# Shaping a minibinder against ribosomal protein bL21

Our target is bL21, a protein of the large ribosomal subunit, with this sequence: MYAVVASGGKQHRVAVGDVVDVELLSGEPGAAVNLPALLLVDGESVTHDADALASVAVTAEVVGVVKGPKIRIHKFKNKTGYHKRQGHRQKLTRLKVTGIETGKA

Our starting design is a minibinder of 72 residues: SFHMSLAMRIRKIENLFAEAMRAYKLDGKPIFDRKERRLNRVIERYRDDIERASSPEELMDLIVEIVNEVMQ

A model of the two together, with the target as the first chain:
Amino acid sequence: MYAVVASGGKQHRVAVGDVVDVELLSGEPGAAVNLPALLLVDGESVTHDADALASVAVTAEVVGVVKGPKIRIHKFKNKTGYHKRQGHRQKLTRLKVTGIETGKA
Amino acid sequence: SFHMSLAMRIRKIENLFAEAMRAYKLDGKPIFDRKERRLNRVIERYRDDIERASSPEELMDLIVEIVNEVMQ
Repeated sequence: MYAVVASGGKQHRVAVGDVVDVELLSGEPGAAVNLPALLLVDGESVTHDADALASVAVTAEVVGVVKGPKIRIHKFKNKTGYHKRQGHRQKLTRLKVTGIETGKA
Repeated sequence: SFHMSLAMRIRKIENLFAEAMRAYKLDGKPIFDRKERRLNRVIERYRDDIERASSPEELMDLIVEIVNEVMQ
């Protein structure tokens, strides 16, 4: 079972126990946060109706703040020209997904 | 879902896009229409990958990737 959640203008596929890095949130390590679900997939069951999704609760715990430097992959493909196109280090909030609940009685 | 038509695959992409636009409160008509045109261009770029996805999970990973690109 997994959900697609929205956080900070980005979409993330998450399952319980996953660690995900999202756009910076206000929260101390250990704080609980809720992530709005855009889609829920449970085996072959897919829930994408907005009313049904309002009952879905995705919960996560703030692990901390991390820096998201640019990726370093195949340099001669998209060669990092210089030693650094420095000046931008995007801070992210690291979350651990603790639960996905359907909210229905 | 391996037998899912291209049209149905694209509809799933459009559904996630619409949910994202609603969640971010960007579903006002001028903004929605502009992002939808961008979505269509991105879908065209990924067309072969969309058709080749061989499982619901592979298709969903691709859908998330497409919508993330559009929303940036």

The site is mostly a surface of β-strands, and the binder lays two helices across it. From helix 1, L16 touches target V4 and L38, E19 rests on target L38, and A20 sits against target Q11. Y24 reaches target A6 and G9 and hydrogen-bonds to target K10 and Q11. From helix 3, M60 and V64 cover a hydrophobic patch around target V4, D61 forms a salt bridge with target R13, and V67 and N68 meet target Q11.

Every structure and binding effect we discuss is predicted by computer, and none is measured at the bench. Each round makes one swap in the working design, the best sequence so far, and is judged against it.

1. We begin with E19N, which is expected to give a much stronger binder. The glutamate on helix 1 only leans against target L38. Asparagine keeps that contact and adds hydrogen bonds to the backbone of target L38 and H48, while binder R22 comes to touch target A50. A short, neutral amide can both donate and accept hydrogen bonds, which probably suits this exposed backbone. N19 goes into the working design.

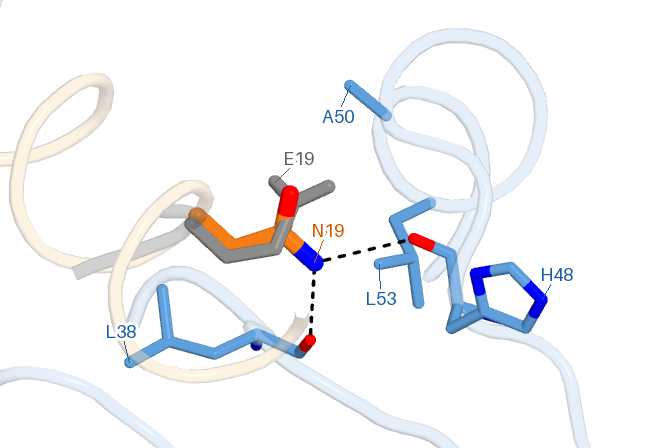
E19N beside target L38, H48, A50 and L53, with the old side chain in gray, the new one in orange and target residues in blue. Dashes in these pictures mark polar contacts in a single prediction; only those that persist from model to model count as bonds in the text.

2. On helix 3, N68F is predicted to be very harmful. The asparagine lies against target Q11 and hydrogen-bonds to its backbone. With phenylalanine, the binder cannot be placed reliably, so we have no new contacts to read. Presumably it suffers from trading a hydrogen-bonding group for a bulky ring.

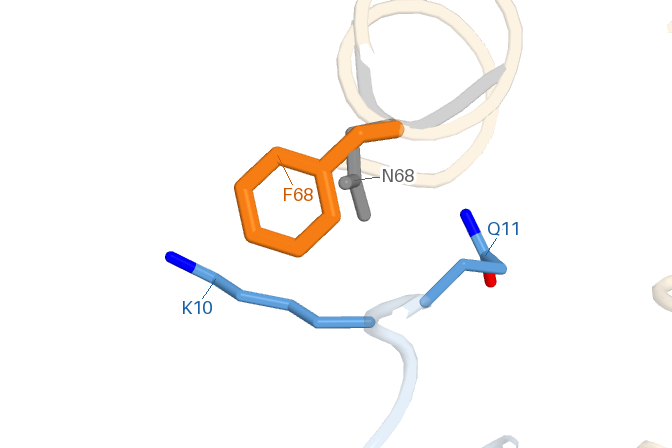
N68F laid onto the earlier design's pose, near target K10 and Q11.

3. Next is A20K, and the predicted effect is strongly negative. Alanine puts only a methyl group against target Q11, and the lysine variant yields no trustworthy bound arrangement. A long, charged chain may simply have nowhere to go where helix 1 comes this close to the target.

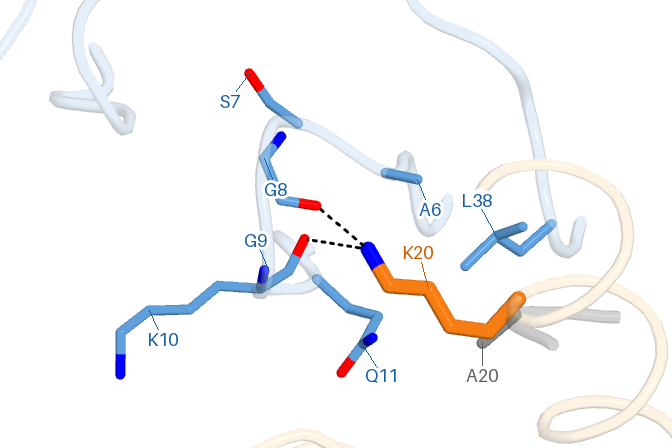
A20K with the target stretch from A6 to Q11, and target L38.

4. With N68S, we expect a weaker binder. Serine still reaches target Q11, hydrogen-bonding through both its side chain and its own backbone. However, asparagine's bond to the target backbone is gone, as is its snug fit against Q11. Being polar seems to be only part of the job here, and the reach of the amide probably matters too.

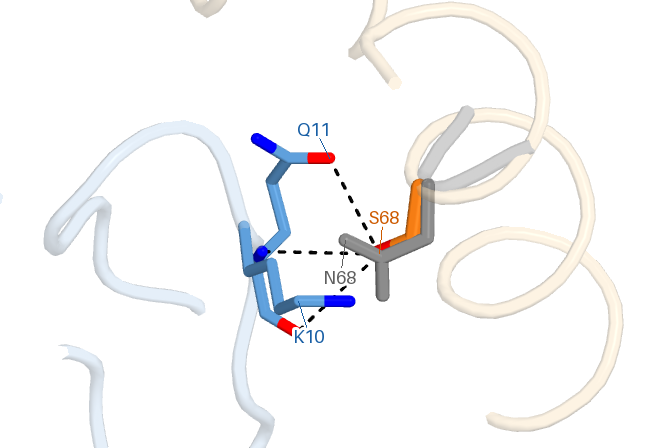
N68S next to target K10 and Q11.

5. Back on helix 1, L16Y has a large negative predicted effect. Leucine nestles against target V4 and L38, whereas the tyrosine variant finds no dependable position on the target. The size of the ring or the burial of its hydroxyl could be responsible, and this swap alone cannot separate the two.

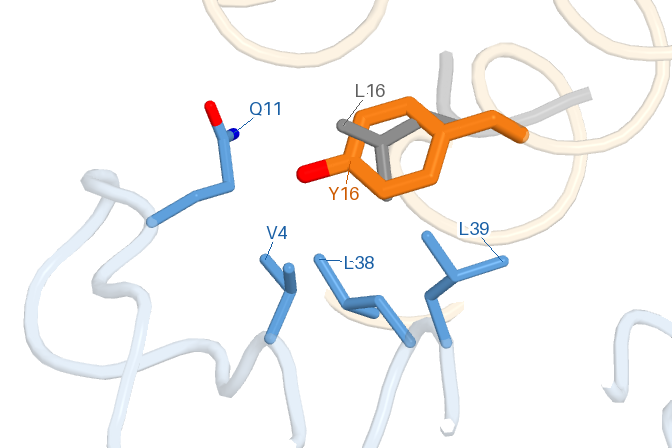
L16Y among target V4, Q11, L38 and L39.

6. L16F, the same ring without the hydroxyl, is expected to make a much weaker binder. Again, leucine's contacts with target V4 and L38 give way to a complex too uncertain to interpret. Since both aromatics fare badly, ring bulk looks the likelier cause, even with hydrophobic neighbors.

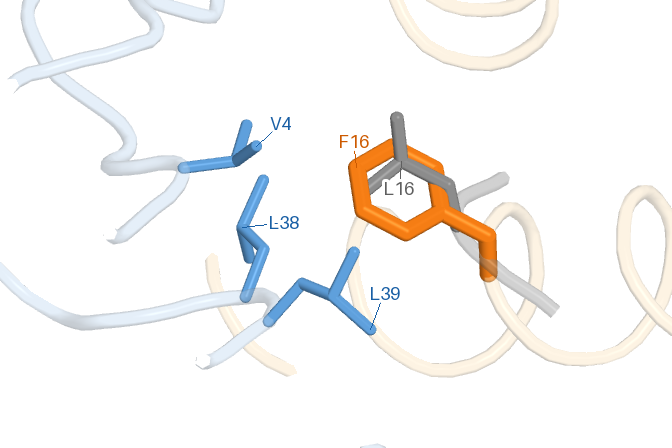
L16F facing target V4, L38 and L39.

7. A20E is predicted to be highly harmful. In place of alanine's close approach to target Q11, we get no well-defined binding mode. Position 20 has now rejected both a positive and a negative side chain, which suggests that the trouble is length, or the burial of any charge. Alanine stays.

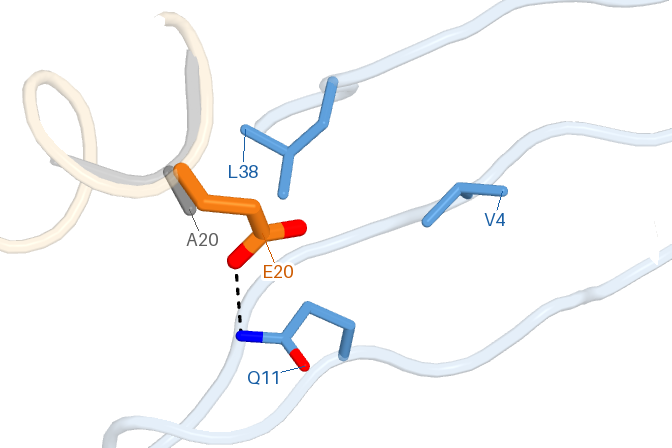
A20E with target V4, Q11 and L38.

8. For L16T, the predicted effect is strongly positive. Threonine keeps leucine's contact with target L38 and gives up target V4. Elsewhere, binder M4 and K12 now touch target V46, and K12 hydrogen-bonds to its backbone. In exchange, binder R22, M60 and V64 let go of target A50, L39 and Q11, respectively. The smaller side chain may let the binder settle differently, so that the benefit arises away from the swap itself. The working design now carries L16T/E19N.

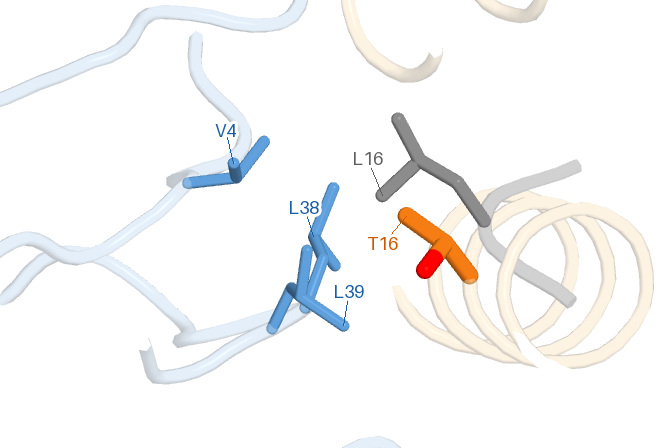
L16T alongside target V4, L38 and L39.

9. N19H is expected to give a weaker binder. Histidine spreads across target L38, A50 and L53 and keeps the hydrogen bond to the backbone of target H48, but it loses asparagine's bond to the backbone of L38. The broader contact apparently does not repay that loss, and we keep N19.

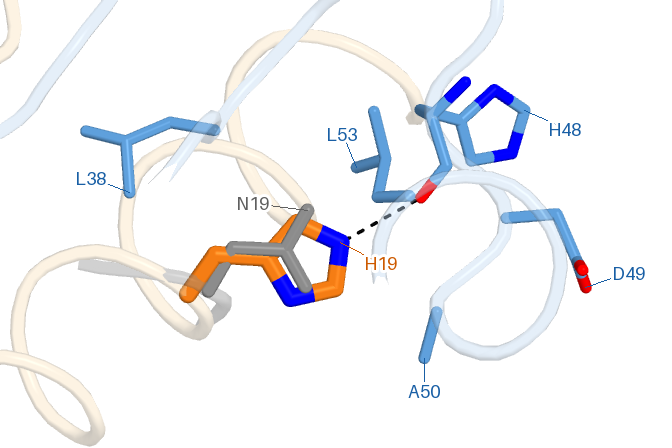
N19H among target L38, H48, D49, A50 and L53.

10. On helix 3, P56I is predicted to be harmful. Proline rests against target E44, while isoleucine reaches target V41 and V46 instead. Meanwhile, binder M4 loses touch with target V46, and binder K12 loses its hydrogen bonds to the V46 backbone and to target H48. The larger side chain seems to win its hydrophobic contacts at the expense of other binder residues.

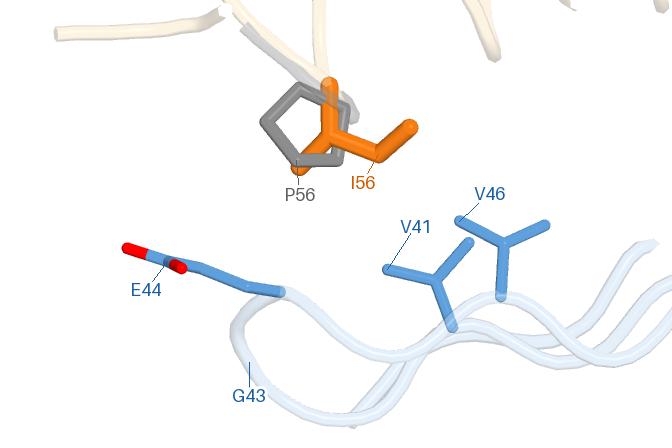
P56I near target V41, G43, E44 and V46.

11. With N19I, the predicted effect is sharply negative. Asparagine's hydrogen bonds to the backbone of target L38 and H48 are impossible for a hydrocarbon side chain, and no reliable complex emerges. Isoleucine would likely cover those polar backbone groups without offering them a partner.

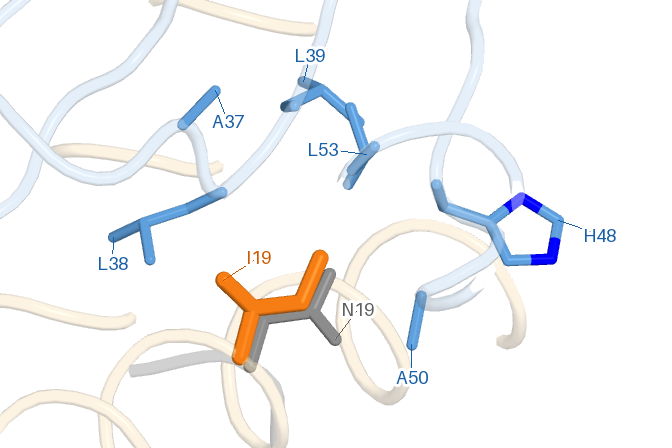
N19I laid onto the earlier design's pose, with target A37, L38, L39, H48, A50 and L53.

12. N19D is expected to make a far weaker binder. Aspartate has nearly the shape of the asparagine that bonds to target L38 and H48, yet the variant's placement is unresolved. Its side chain is negatively charged and cannot donate a hydrogen bond. Together with the glutamate we started from, this points to a need for a neutral donor at position 19.

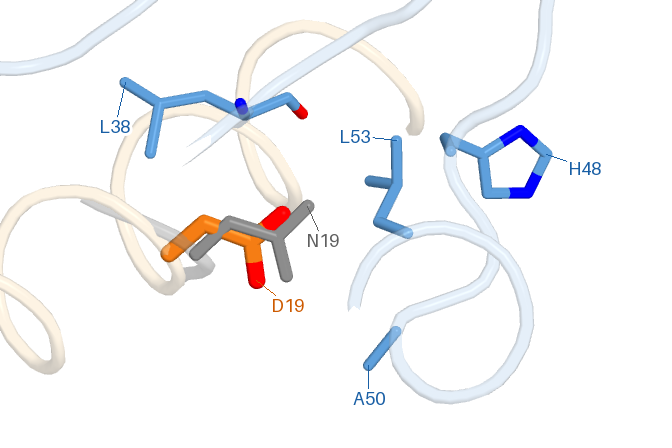
N19D beside target L38, H48, A50 and L53.

13. Now comes T16K, predicted to be very harmful. Threonine fits compactly against target L38, and with lysine we have no credible docked structure to inspect. A long, charged chain is plausibly a poor match for a tight spot beside a leucine.

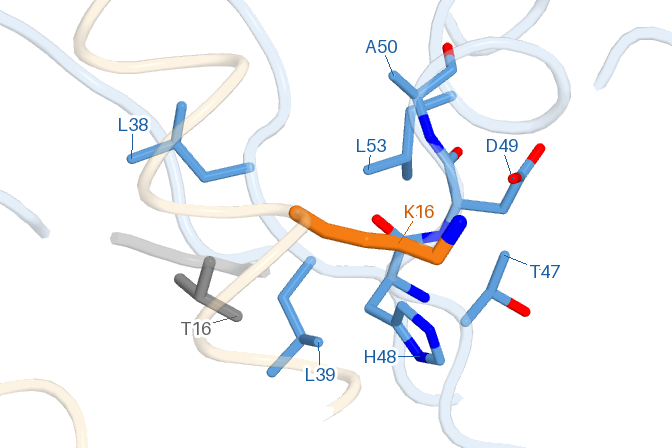
T16K laid onto the earlier design's pose, with target L38, L39, T47 to A50, and L53.

14. The predicted effect of V67S is large and negative. Valine and serine both touch target Q11 from helix 3, and binder A23 even gains a contact with target P36, so the contacts do not explain the result. One possibility is that valine's methyl groups shelter the hydrogen bonds around Q11 or support the binder's own fold.

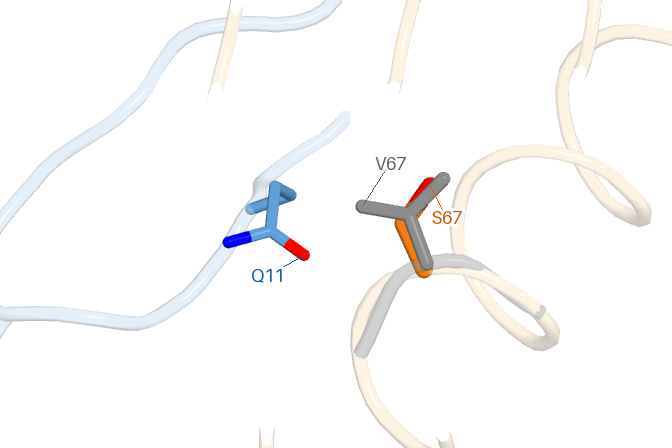
V67S against target Q11.

15. P56A is predicted to be helpful. Alanine touches target E44 just as proline does, so the contacts offer no explanation. It may sit more comfortably in helix 3 while avoiding the bulk that isoleucine brings. We carry it forward, making the working design L16T/E19N/P56A.

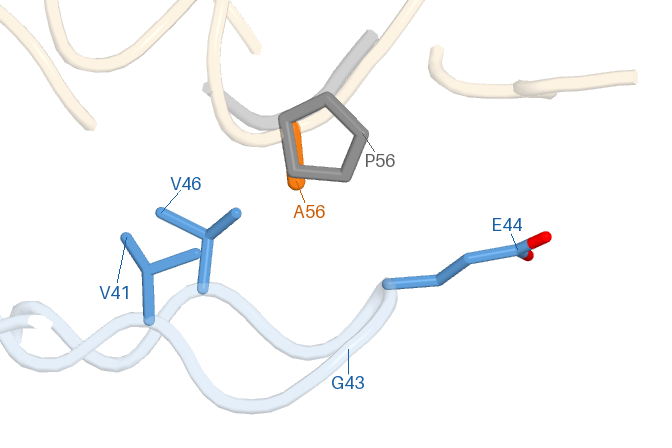
P56A with target V41, G43, E44 and V46.

16. One residue along, E57V is expected to yield a weaker binder. Glutamate and valine both lie against target Y2, leaving no visible change of partner to blame. Valine's lower preference for helices could matter, as could the removal of a negative charge near target R13. We keep the glutamate.

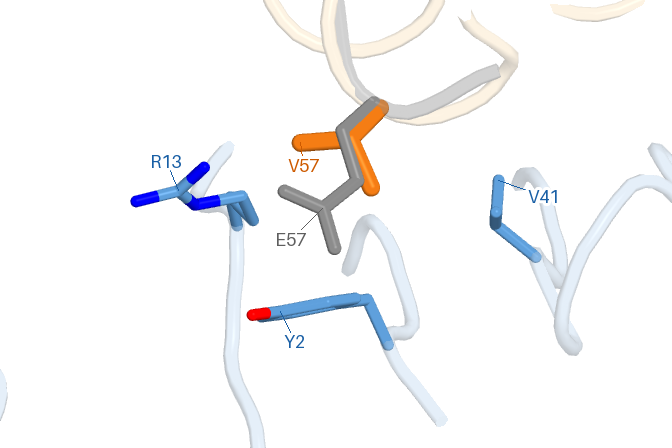
E57V near target Y2, R13 and V41.

17. T16F has a strongly negative predicted effect. Threonine's contact with target L38 is replaced by an interface too uncertain to describe. This echoes the earlier aromatic swaps and supports the idea that position 16 has little room to spare.

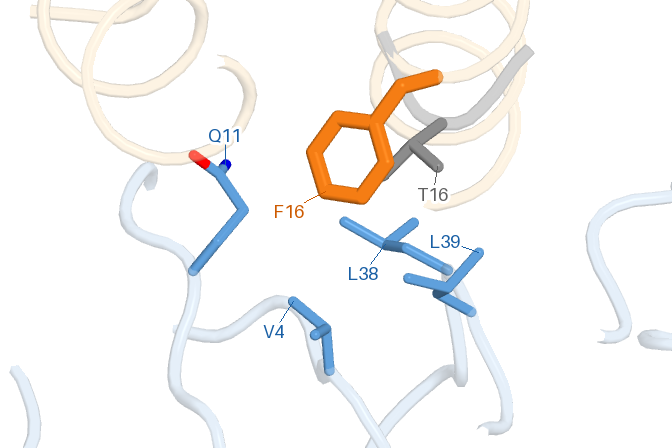
T16F among target V4, Q11, L38 and L39.

18. Y24F is predicted to be severely harmful. Tyrosine touches target A6, G9 and Q11, and it hydrogen-bonds to Q11 and to the backbone of target K10. Phenylalanine lies along target A6, S7, G8 and G9 and makes neither bond. As the two residues differ only by a hydroxyl, those bonds probably supply much of this position's value. Tyrosine stays.

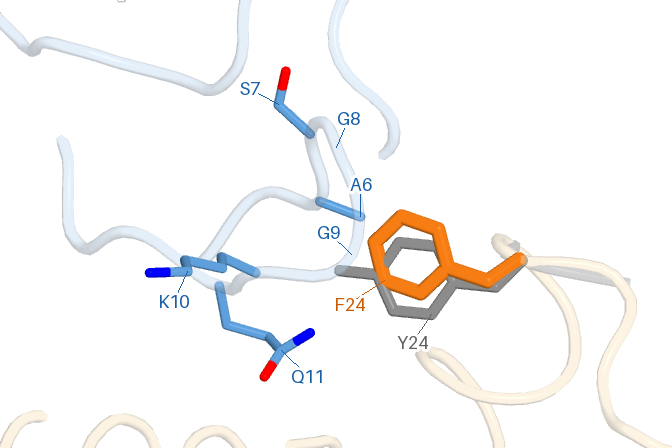
Y24F beside the target stretch from A6 to Q11.

The best design of the series is therefore L16T/E19N/P56A. It is expected to be a much stronger binder than the start, and its interface is predicted with confidence.

Here is its sequence: SFHMSLAMRIRKIENTFANAMRAYKLDGKPIFDRKERRLNRVIERYRDDIERASSAEELMDLIVEIVNEVMQ

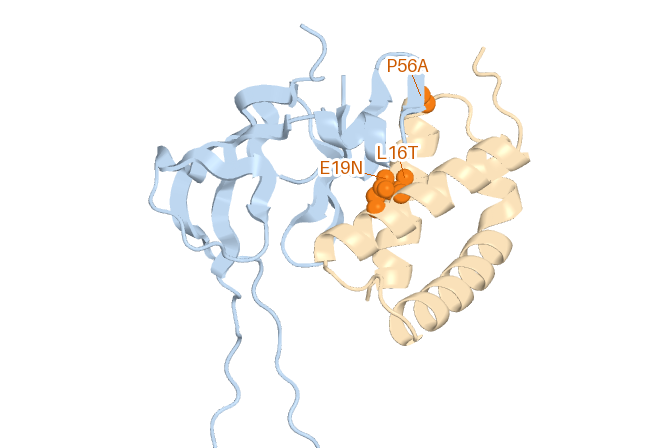
The whole final complex, with the target in pale blue, the binder in pale orange and the side chains that differ from the start as orange spheres.

So what does bL21 want from a binder? The predictions favor well-matched hydrogen bonds to its backbone. Asparagine at binder position 19 serves target L38 and H48, tyrosine at 24 serves target K10 along with the side chain of Q11, and asparagine at 68 serves the backbone of target Q11. Even close relatives, such as aspartate at 19 or phenylalanine at 24, are predicted to be poor substitutes.

Around those anchors, the predictions favor small binder side chains: threonine at 16 and alanine at 20 against target L38, and alanine at 56 beside target E44. They also prefer valine to serine at 67, and glutamate to valine at 57. The modelled interface further includes binder M60, I63 and V64 on the hydrophobic strand surface, D61 paired with target R13, and M4, K12 and N15 around target V46 and H48, although no swap tests these directly.

The predictions argue against aromatic or long, charged residues at binder position 16, long, charged ones at 20, added bulk at 56, and any swap that gives up a hydrogen bond to the target backbone at 19, 24 or 68.